Biochemist: The target is tRNA 2-thiouridine synthesizing protein A from Thiomicrospira: MPPDQPHTLDLRGLKCPMPVIKTQQAARQLNHDCIMEVWVTDPAAERDLASWCRINKHQLLSVSPHDADKPQTSPQSWKIQLKLRQNNPTQHG

The starting design is a 93-residue minibinder: DNSNNFLVVLMFEAPKNDSEEVEEYKKVAKKIVKKLKKAYKGNVDSDIDFYRSDSGKPHVVIYIKSKSENVISDALKQAKKKGVKRANIYLTR

In silico complex, binder last:
């Protein structure tokens, strides 16, 4: 059972609140703690995803420029890495 | 399990793009969150973001995690009571 599969979502081009909506829907399909990497171009997406992480007790790990596999003219895109905690927040033991 | 939680996103446009109107809408969002936290006694987690559209119009975004979808009608009721005329709401699990 490989619990550490990385998951990548391409959400470039989407505007608030769709990056959060899509991230929530993808996270729901995962049943274990993992790293999710989200690609975005909306300047608000980092703040939106930080809020989403805070209310779900996930962690926003990093934000970095996305490697430009698209030539120079593309809008700036970012990689946002999230640590998803699917079962940890509610355990008391 | 995590399938019991809903993500609700309440998004509304401030009526004007001046500092007094933007601050009033921030106060409205904070009041909505305060009322929801009291009504649901810790069964609601929420956060508030600010988003400016491509046209420059400010939007207030409220992210709400709740086990009860009734939070939607309560949030909309409070928004209407406080004079919000344009609101979009999204619901997902």
């Amino acid at each position: 059972m490989p619990p550490d599969q990385p998951h990548t979502l391409d959400l470039r081009g989407l505007k608030c609140p769709m990056p959060v909506i899509k991230t929530q829907q993808a996270a729901r399909q995962l049943n274990h703690d993992c790293i999710m990497e989200v690609w975005v171009t909306d300047p608000a997406a980092e703040r939106d995803l930080a809020s989403w992480c805070r209310i779900n007790k996930h962690q926003l790990l990093s934000v970095s420029p996305h490697d430009a596999d698209k030539p120079q003219t593309s809008p700036q895109s970012w990689k946002i890495q999230l640590k998803l905690r699917q079962n940890n927040p509610t355990q008391h033991g | 399990d995590n399938s019991n939680n809903f993500l609700v996103v309440l998004m509304f446009e401030a009526p004007k793009n001046d500092s007094e109107e933007v601050e009033e809408y921030k106060k409205v969002a904070k009041k909505i969150v305060k009322k929801l936290k009291k009504a649901y006694k810790g069964n609601v987690d929420s956060d508030i973001d600010f988003y400016r559209s491509d046209s420059g119009k400010p939007h207030v975004v409220i992210y709400i995690k709740s086990k009860s979808e009734n939070v939607i009608s309560d949030a909309l009721k409070q928004a209407k009571k406080k004079g919000v005329k344009r609101a979009n709401i999204y619901l997902t699990r």

How does it sit?

Structural biologist: It lays a four-stranded sheet against the target's helices and the loop bearing Cys16 and Pro17, making both nonpolar and polar contacts. The structures are predictions, and each sequence change is judged by a computed score rather than a measurement.

Biochemist: What happens with L7D and Y63D together?

Structural biologist: The binder's Leu7, on strand 1, rests against the target's Gln24 and Trp52. Its Tyr63, on strand 3, covers target Val20, Asp48 and Ser51 and hydrogen-bonds to Asp48. This design scores far below the start, with no reliable pose. Burying carboxylates is probably costly, though either replacement could be responsible.

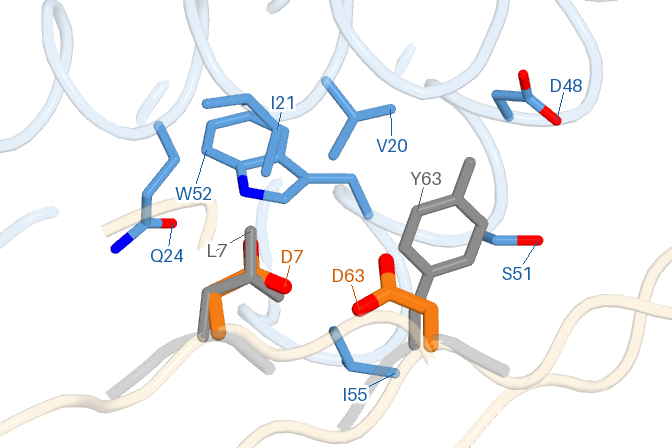
L7D and Y63D overlaid on the earlier pose near target Trp52 and Asp48, with old side chains gray, new ones orange and target residues blue. Throughout, dashed lines are the polar contacts of just the one model drawn; the text follows the consensus of the predictions, so the two can differ.

Biochemist: And Y63N alone?

Structural biologist: That trades the same ring over target Val20 and Asp48 for a small amide. Predicted affinity falls steeply, and the binder cannot be placed with confidence. Even a neutral substitute fares badly, suggesting that the tyrosine's bulk and reach matter.

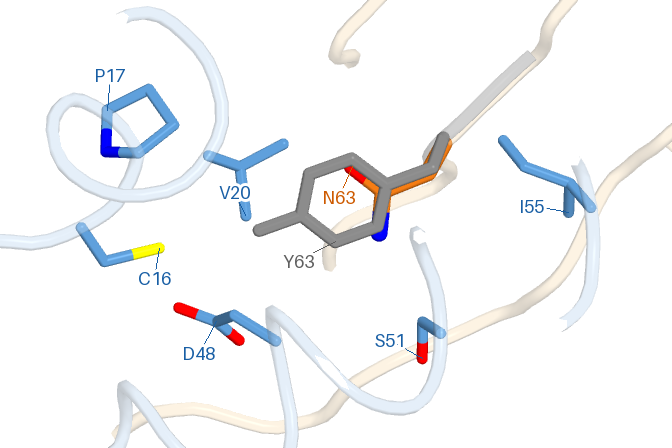
Y63N overlaid on the earlier pose, with target Val20, Asp48 and Ser51.

Biochemist: What about L7E?

Structural biologist: Glutamate replaces the leucine lying against target Gln24 and Trp52. The design is far inferior by the score and has no dependable pose. A charged group is likely a poor fit beside that tryptophan.

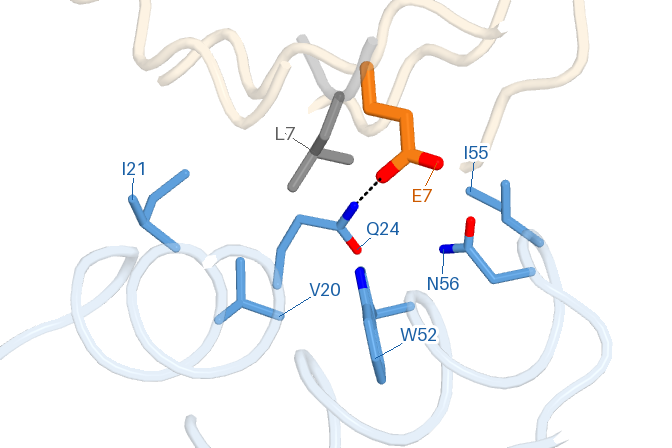
L7E beside target Gln24 and Trp52.

Biochemist: How do Y51P and T92V fare as a pair?

Structural biologist: The binder's Tyr51, on strand 2, touches target Cys16 and Ala44. Its Thr92, on strand 4, meets target Gln24 and Gln25, hydrogen-bonding to the latter. The pair scores far below the start, and its placement is uncertain. Proline may distort the strand and valine lacks the hydroxyl, but the effects cannot be separated.

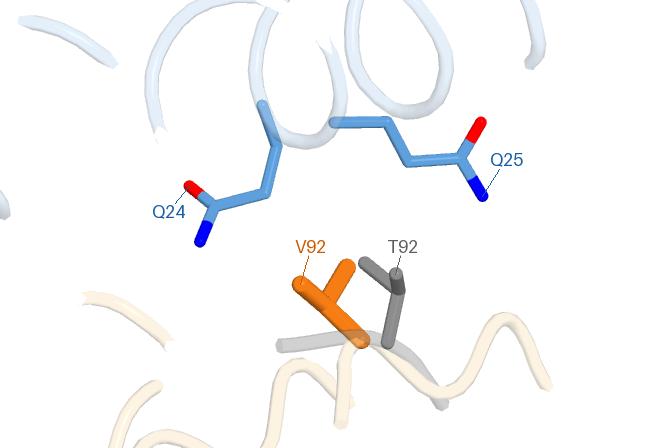
T92V overlaid on the earlier pose, with target Gln24 and Gln25.

Biochemist: And Y90N with T92H?

Structural biologist: Both are on strand 4, where Tyr90 lies over target Pro17 and Ile21, and Thr92 meets the two glutamines. Predicted affinity falls sharply, with no convincing arrangement of the complex. Lost nonpolar cover or crowding by histidine could each explain it.

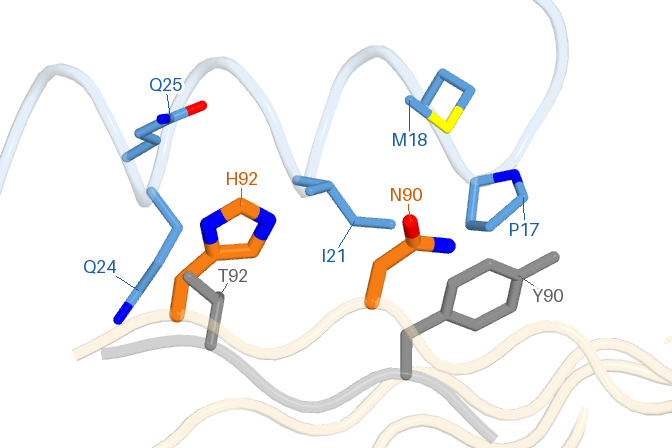
Y90N and T92H near target Pro17, Ile21, Gln24 and Gln25.

Biochemist: What does D47E do?

Structural biologist: The binder's Asp47, on strand 2, hydrogen-bonds to target Ser51 and forms a salt bridge with target Arg54. The replacement is superior by the score, making this the best design so far. Glu47 loses the hydrogen bond but keeps the bridge and lies against target Ser51, Arg54 and Ile55, while binder Thr92 stops packing against target Gln25. The extra methylene probably adds contact with the helix while preserving the charge pair.

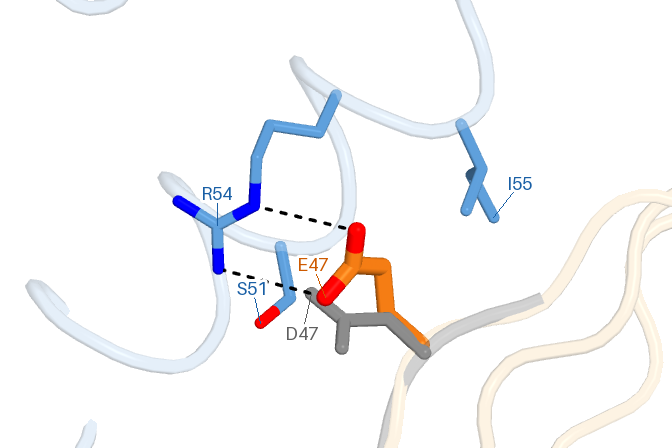
D47E with target Ser51, Arg54 and Ile55.

Biochemist: With Glu47 kept, what about S3N?

Structural biologist: The binder's Ser3 is in the N-terminal loop and has no consistent target contact. The design scores about level with the best design so far, so serine stays. Asn3 makes a backbone hydrogen bond to target Arg28, which apparently adds little.

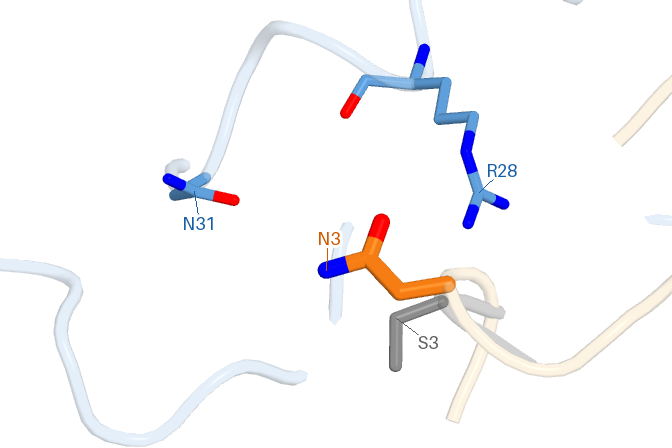
S3N near target Arg28 and Asn31.

Biochemist: And M11R?

Structural biologist: The binder's Met11, on strand 1, nestles against target Cys16 and Pro17. Predicted affinity falls. Arginine only grazes those residues, probably because its charged tip prefers water to this nonpolar patch.

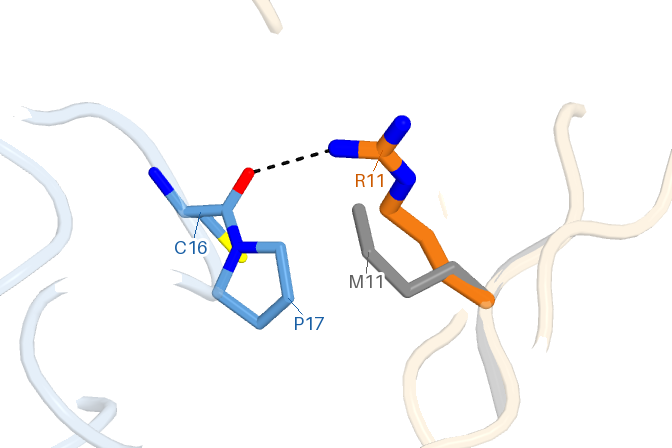
M11R beside target Cys16 and Pro17.

Biochemist: What comes of E13Y?

Structural biologist: The binder's Glu13, also on strand 1, makes no lasting contact with the target. This design scores far below the best design so far. Tyrosine makes none either, yet the pose shifts: binder Ser3 gains a backbone hydrogen bond to target Arg28, and binder Thr92 loses a contact with target Ile21. The contacts do not explain so large a drop.

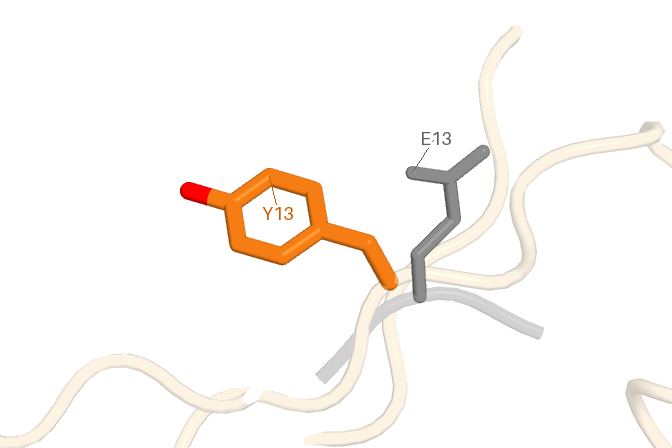
E13Y, with no target residue close enough to be drawn.

Biochemist: What about Y51N?

Structural biologist: That removes the binder's ring from target Cys16 and Ala44. By the score, it is far inferior. Asn51 instead hydrogen-bonds to target Arg47 and Asp48, and binder Phe50 loses its backbone hydrogen bond to that arginine. The new polar contacts seem a poor exchange for that bond and the aromatic packing.

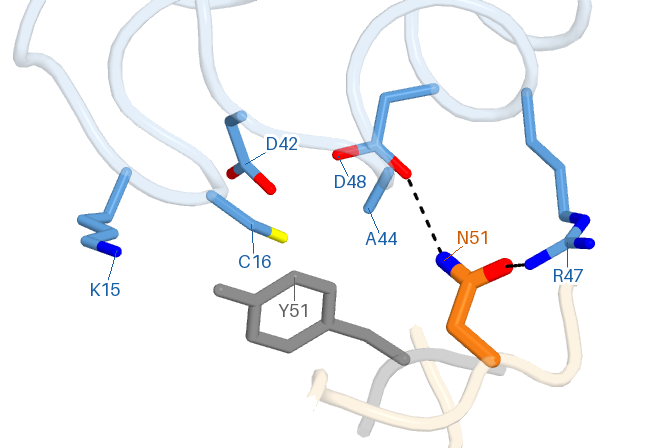
Y51N among target Cys16, Ala44, Arg47 and Asp48.

Biochemist: And L7T with Y51I?

Structural biologist: Here the binder's Leu7 touches target Gln24, and its Tyr51 still meets target Cys16 and Ala44. Predicted affinity falls a long way, leaving no trustworthy pose. Both beta-branched residues suit strands but may be too short to preserve the contacts; neither can be singled out.

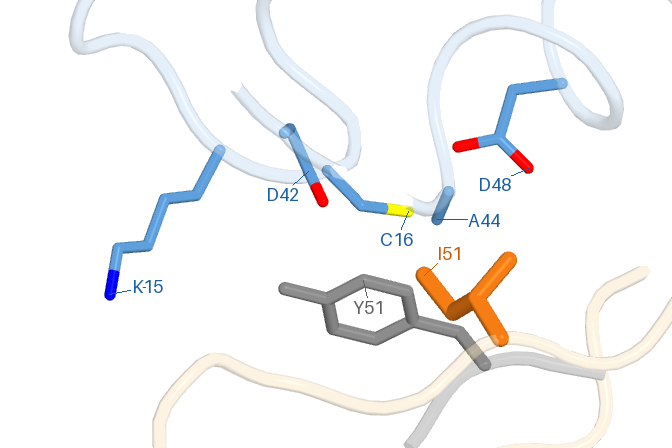
Y51I overlaid on the earlier pose, with target Cys16 and Ala44.

Biochemist: How about K26R with K65S?

Structural biologist: The binder's Lys26, on helix 1, has no regular target contact. Its Lys65, on strand 3, leans on target Ile55 and hydrogen-bonds to that residue's backbone. The pair scores above the D47E design and becomes the best design so far. Arg26 stays clear of the target, and Ser65 touches Ile55 without the hydrogen bond. Binder Thr92 packs against target Gln25 again, while binder Arg93 loses a backbone hydrogen bond to target Gln24. A smaller residue at 65 may let the sheet settle, but neither replacement is tested alone.

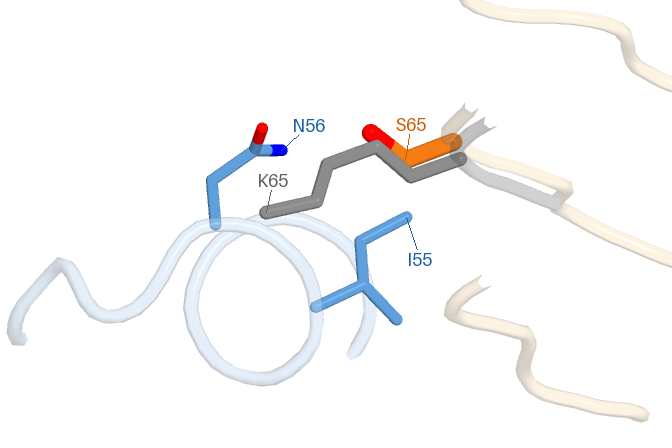
K65S beside target Ile55 and Asn56.

Biochemist: Carrying those forward, what does S3N do now?

Structural biologist: In this background, the binder's Ser3 has a backbone hydrogen bond to target Arg28. Predicted affinity is essentially unchanged, and serine is retained. Asn3 merely brushes target Ala27, Arg28, Leu30 and Gln86, and binder Thr92 loses its packing on target Gln25. This loop position seems to contribute little.

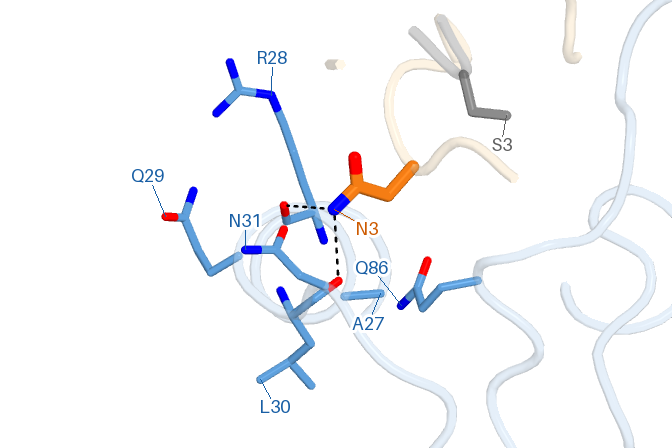
S3N near target Ala27, Arg28, Leu30 and Gln86, with the old binder overlaid on the new pose.

Biochemist: And M11S with F50A?

Structural biologist: The binder's Met11 covers target Cys16 and Pro17, while its Phe50, on strand 2, bonds through the backbone to target Arg47. The design is far inferior by the score, and its pose is unresolved. Serine may leave the patch bare, or losing the phenyl ring may loosen the binder's fold.

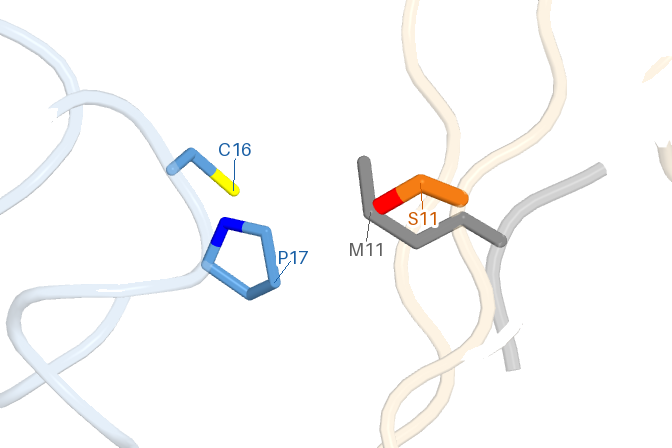
M11S beside target Cys16 and Pro17.

Biochemist: What about S3T with D49Y?

Structural biologist: Binder Ser3 has its backbone bond to target Arg28. Binder Asp49, on strand 2, hydrogen-bonds to target Ser51 and sits near the like charge of target Asp48. These replacements score far below the best design so far, with no credible pose. Crowding by tyrosine is plausible, given that position 3 tolerates asparagine, but it is not isolated.

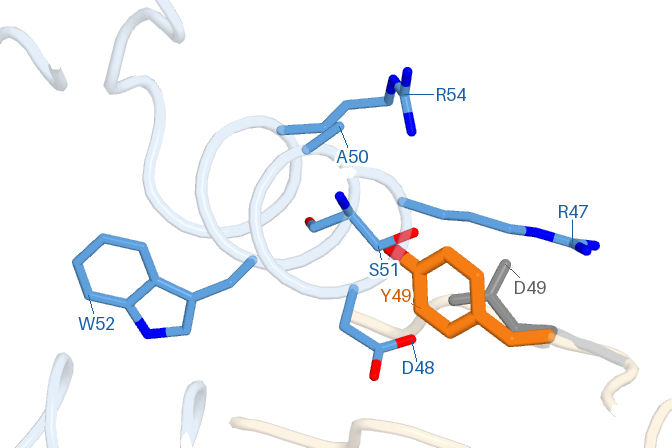
D49Y overlaid on the earlier pose, with target Arg47, Asp48 and Ser51.

Biochemist: And M11R in this background?

Structural biologist: The methionine it replaces still lies against target Cys16 and Pro17. Predicted affinity falls, this time drastically, and no firm pose emerges. Both backgrounds suggest that a charge suits this patch poorly.

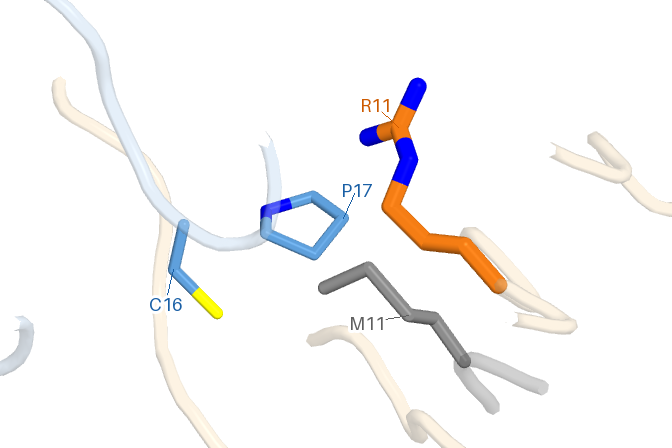
M11R near target Cys16 and Pro17.

Biochemist: What does D49N do?

Structural biologist: It neutralizes the binder aspartate that bonds to target Ser51 next to target Asp48. The design is inferior by the score. Asn49 hydrogen-bonds to both and touches target Arg47. Elsewhere, binder Asn5 gains a backbone bond to target Arg28 and binder Tyr63 reaches target Pro17, but binder Met11 leaves target Cys16 and binder Thr92 lets go of target Gln25. Those losses may outweigh the relief of charge repulsion.

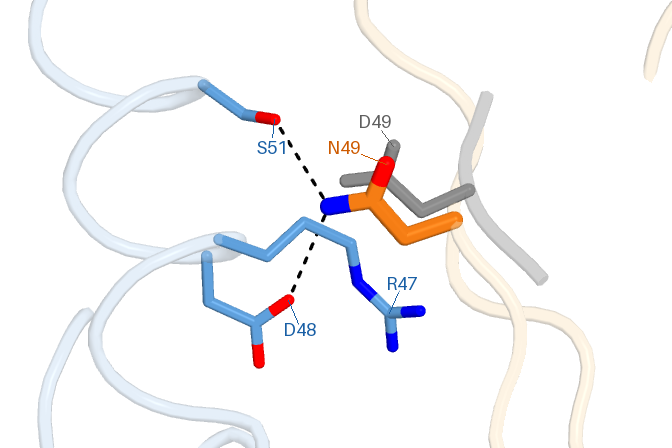
D49N with target Arg47, Asp48 and Ser51.

Biochemist: And V9A?

Structural biologist: The binder's Val9, on strand 1, sits against target Pro17. Alanine scores far below it, and the complex has no well-defined pose. Removing two methyl groups probably leaves a gap over the proline and may weaken the strand.

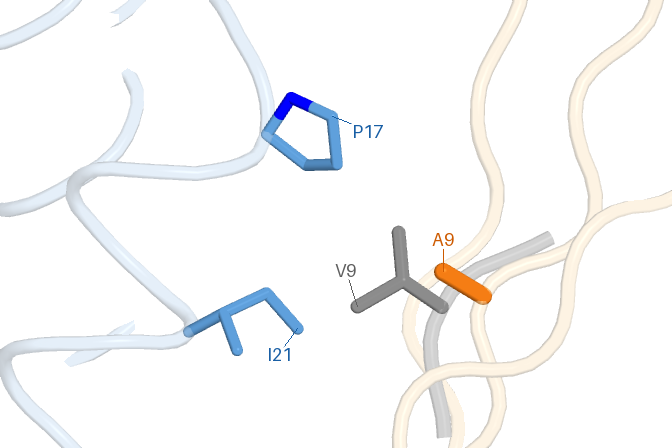
V9A overlaid on the earlier pose, with target Pro17 and Ile21.

Biochemist: Which design is best overall?

Structural biologist: The one carrying K26R, D47E and K65S, which scores above the start and has a confidently predicted interface: DNSNNFLVVLMFEAPKNDSEEVEEYRKVAKKIVKKLKKAYKGNVDSEIDFYRSDSGKPHVVIYISSKSENVISDALKQAKKKGVKRANIYLTR

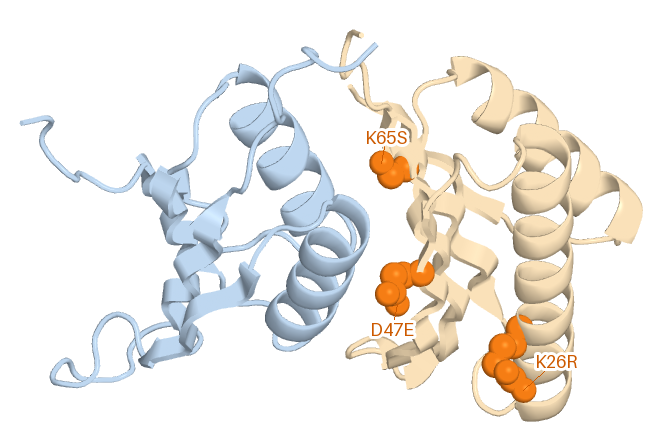
The final complex, with the target pale blue, the binder pale orange and side chains that differ from the start as orange spheres.

Biochemist: So what does this target want from a binder?

Structural biologist: The predictions favor nonpolar cover for the target's Cys16 and Pro17, supplied by binder Val9, Met11 and Tyr51. Along the helices, they favor the binder's Leu7 against target Gln24 and its Tyr63 across target Val20 and Asp48. Binder Tyr90 and Thr92 extend this surface, though they change only in paired replacements.

Among the polar contacts, they prefer glutamate at binder position 47, pairing with target Arg54, and aspartate at 49, bonding to target Ser51. Serine at 65 beside target Ile55 is favored together with Arg26, while position 3 accepts serine or asparagine.

They argue against charges at binder positions 7 and 11, smaller side chains at 9, 51 and 63, and tyrosine at 13, despite its lack of contact. In these models, new hydrogen bonds do not make up for lost nonpolar packing.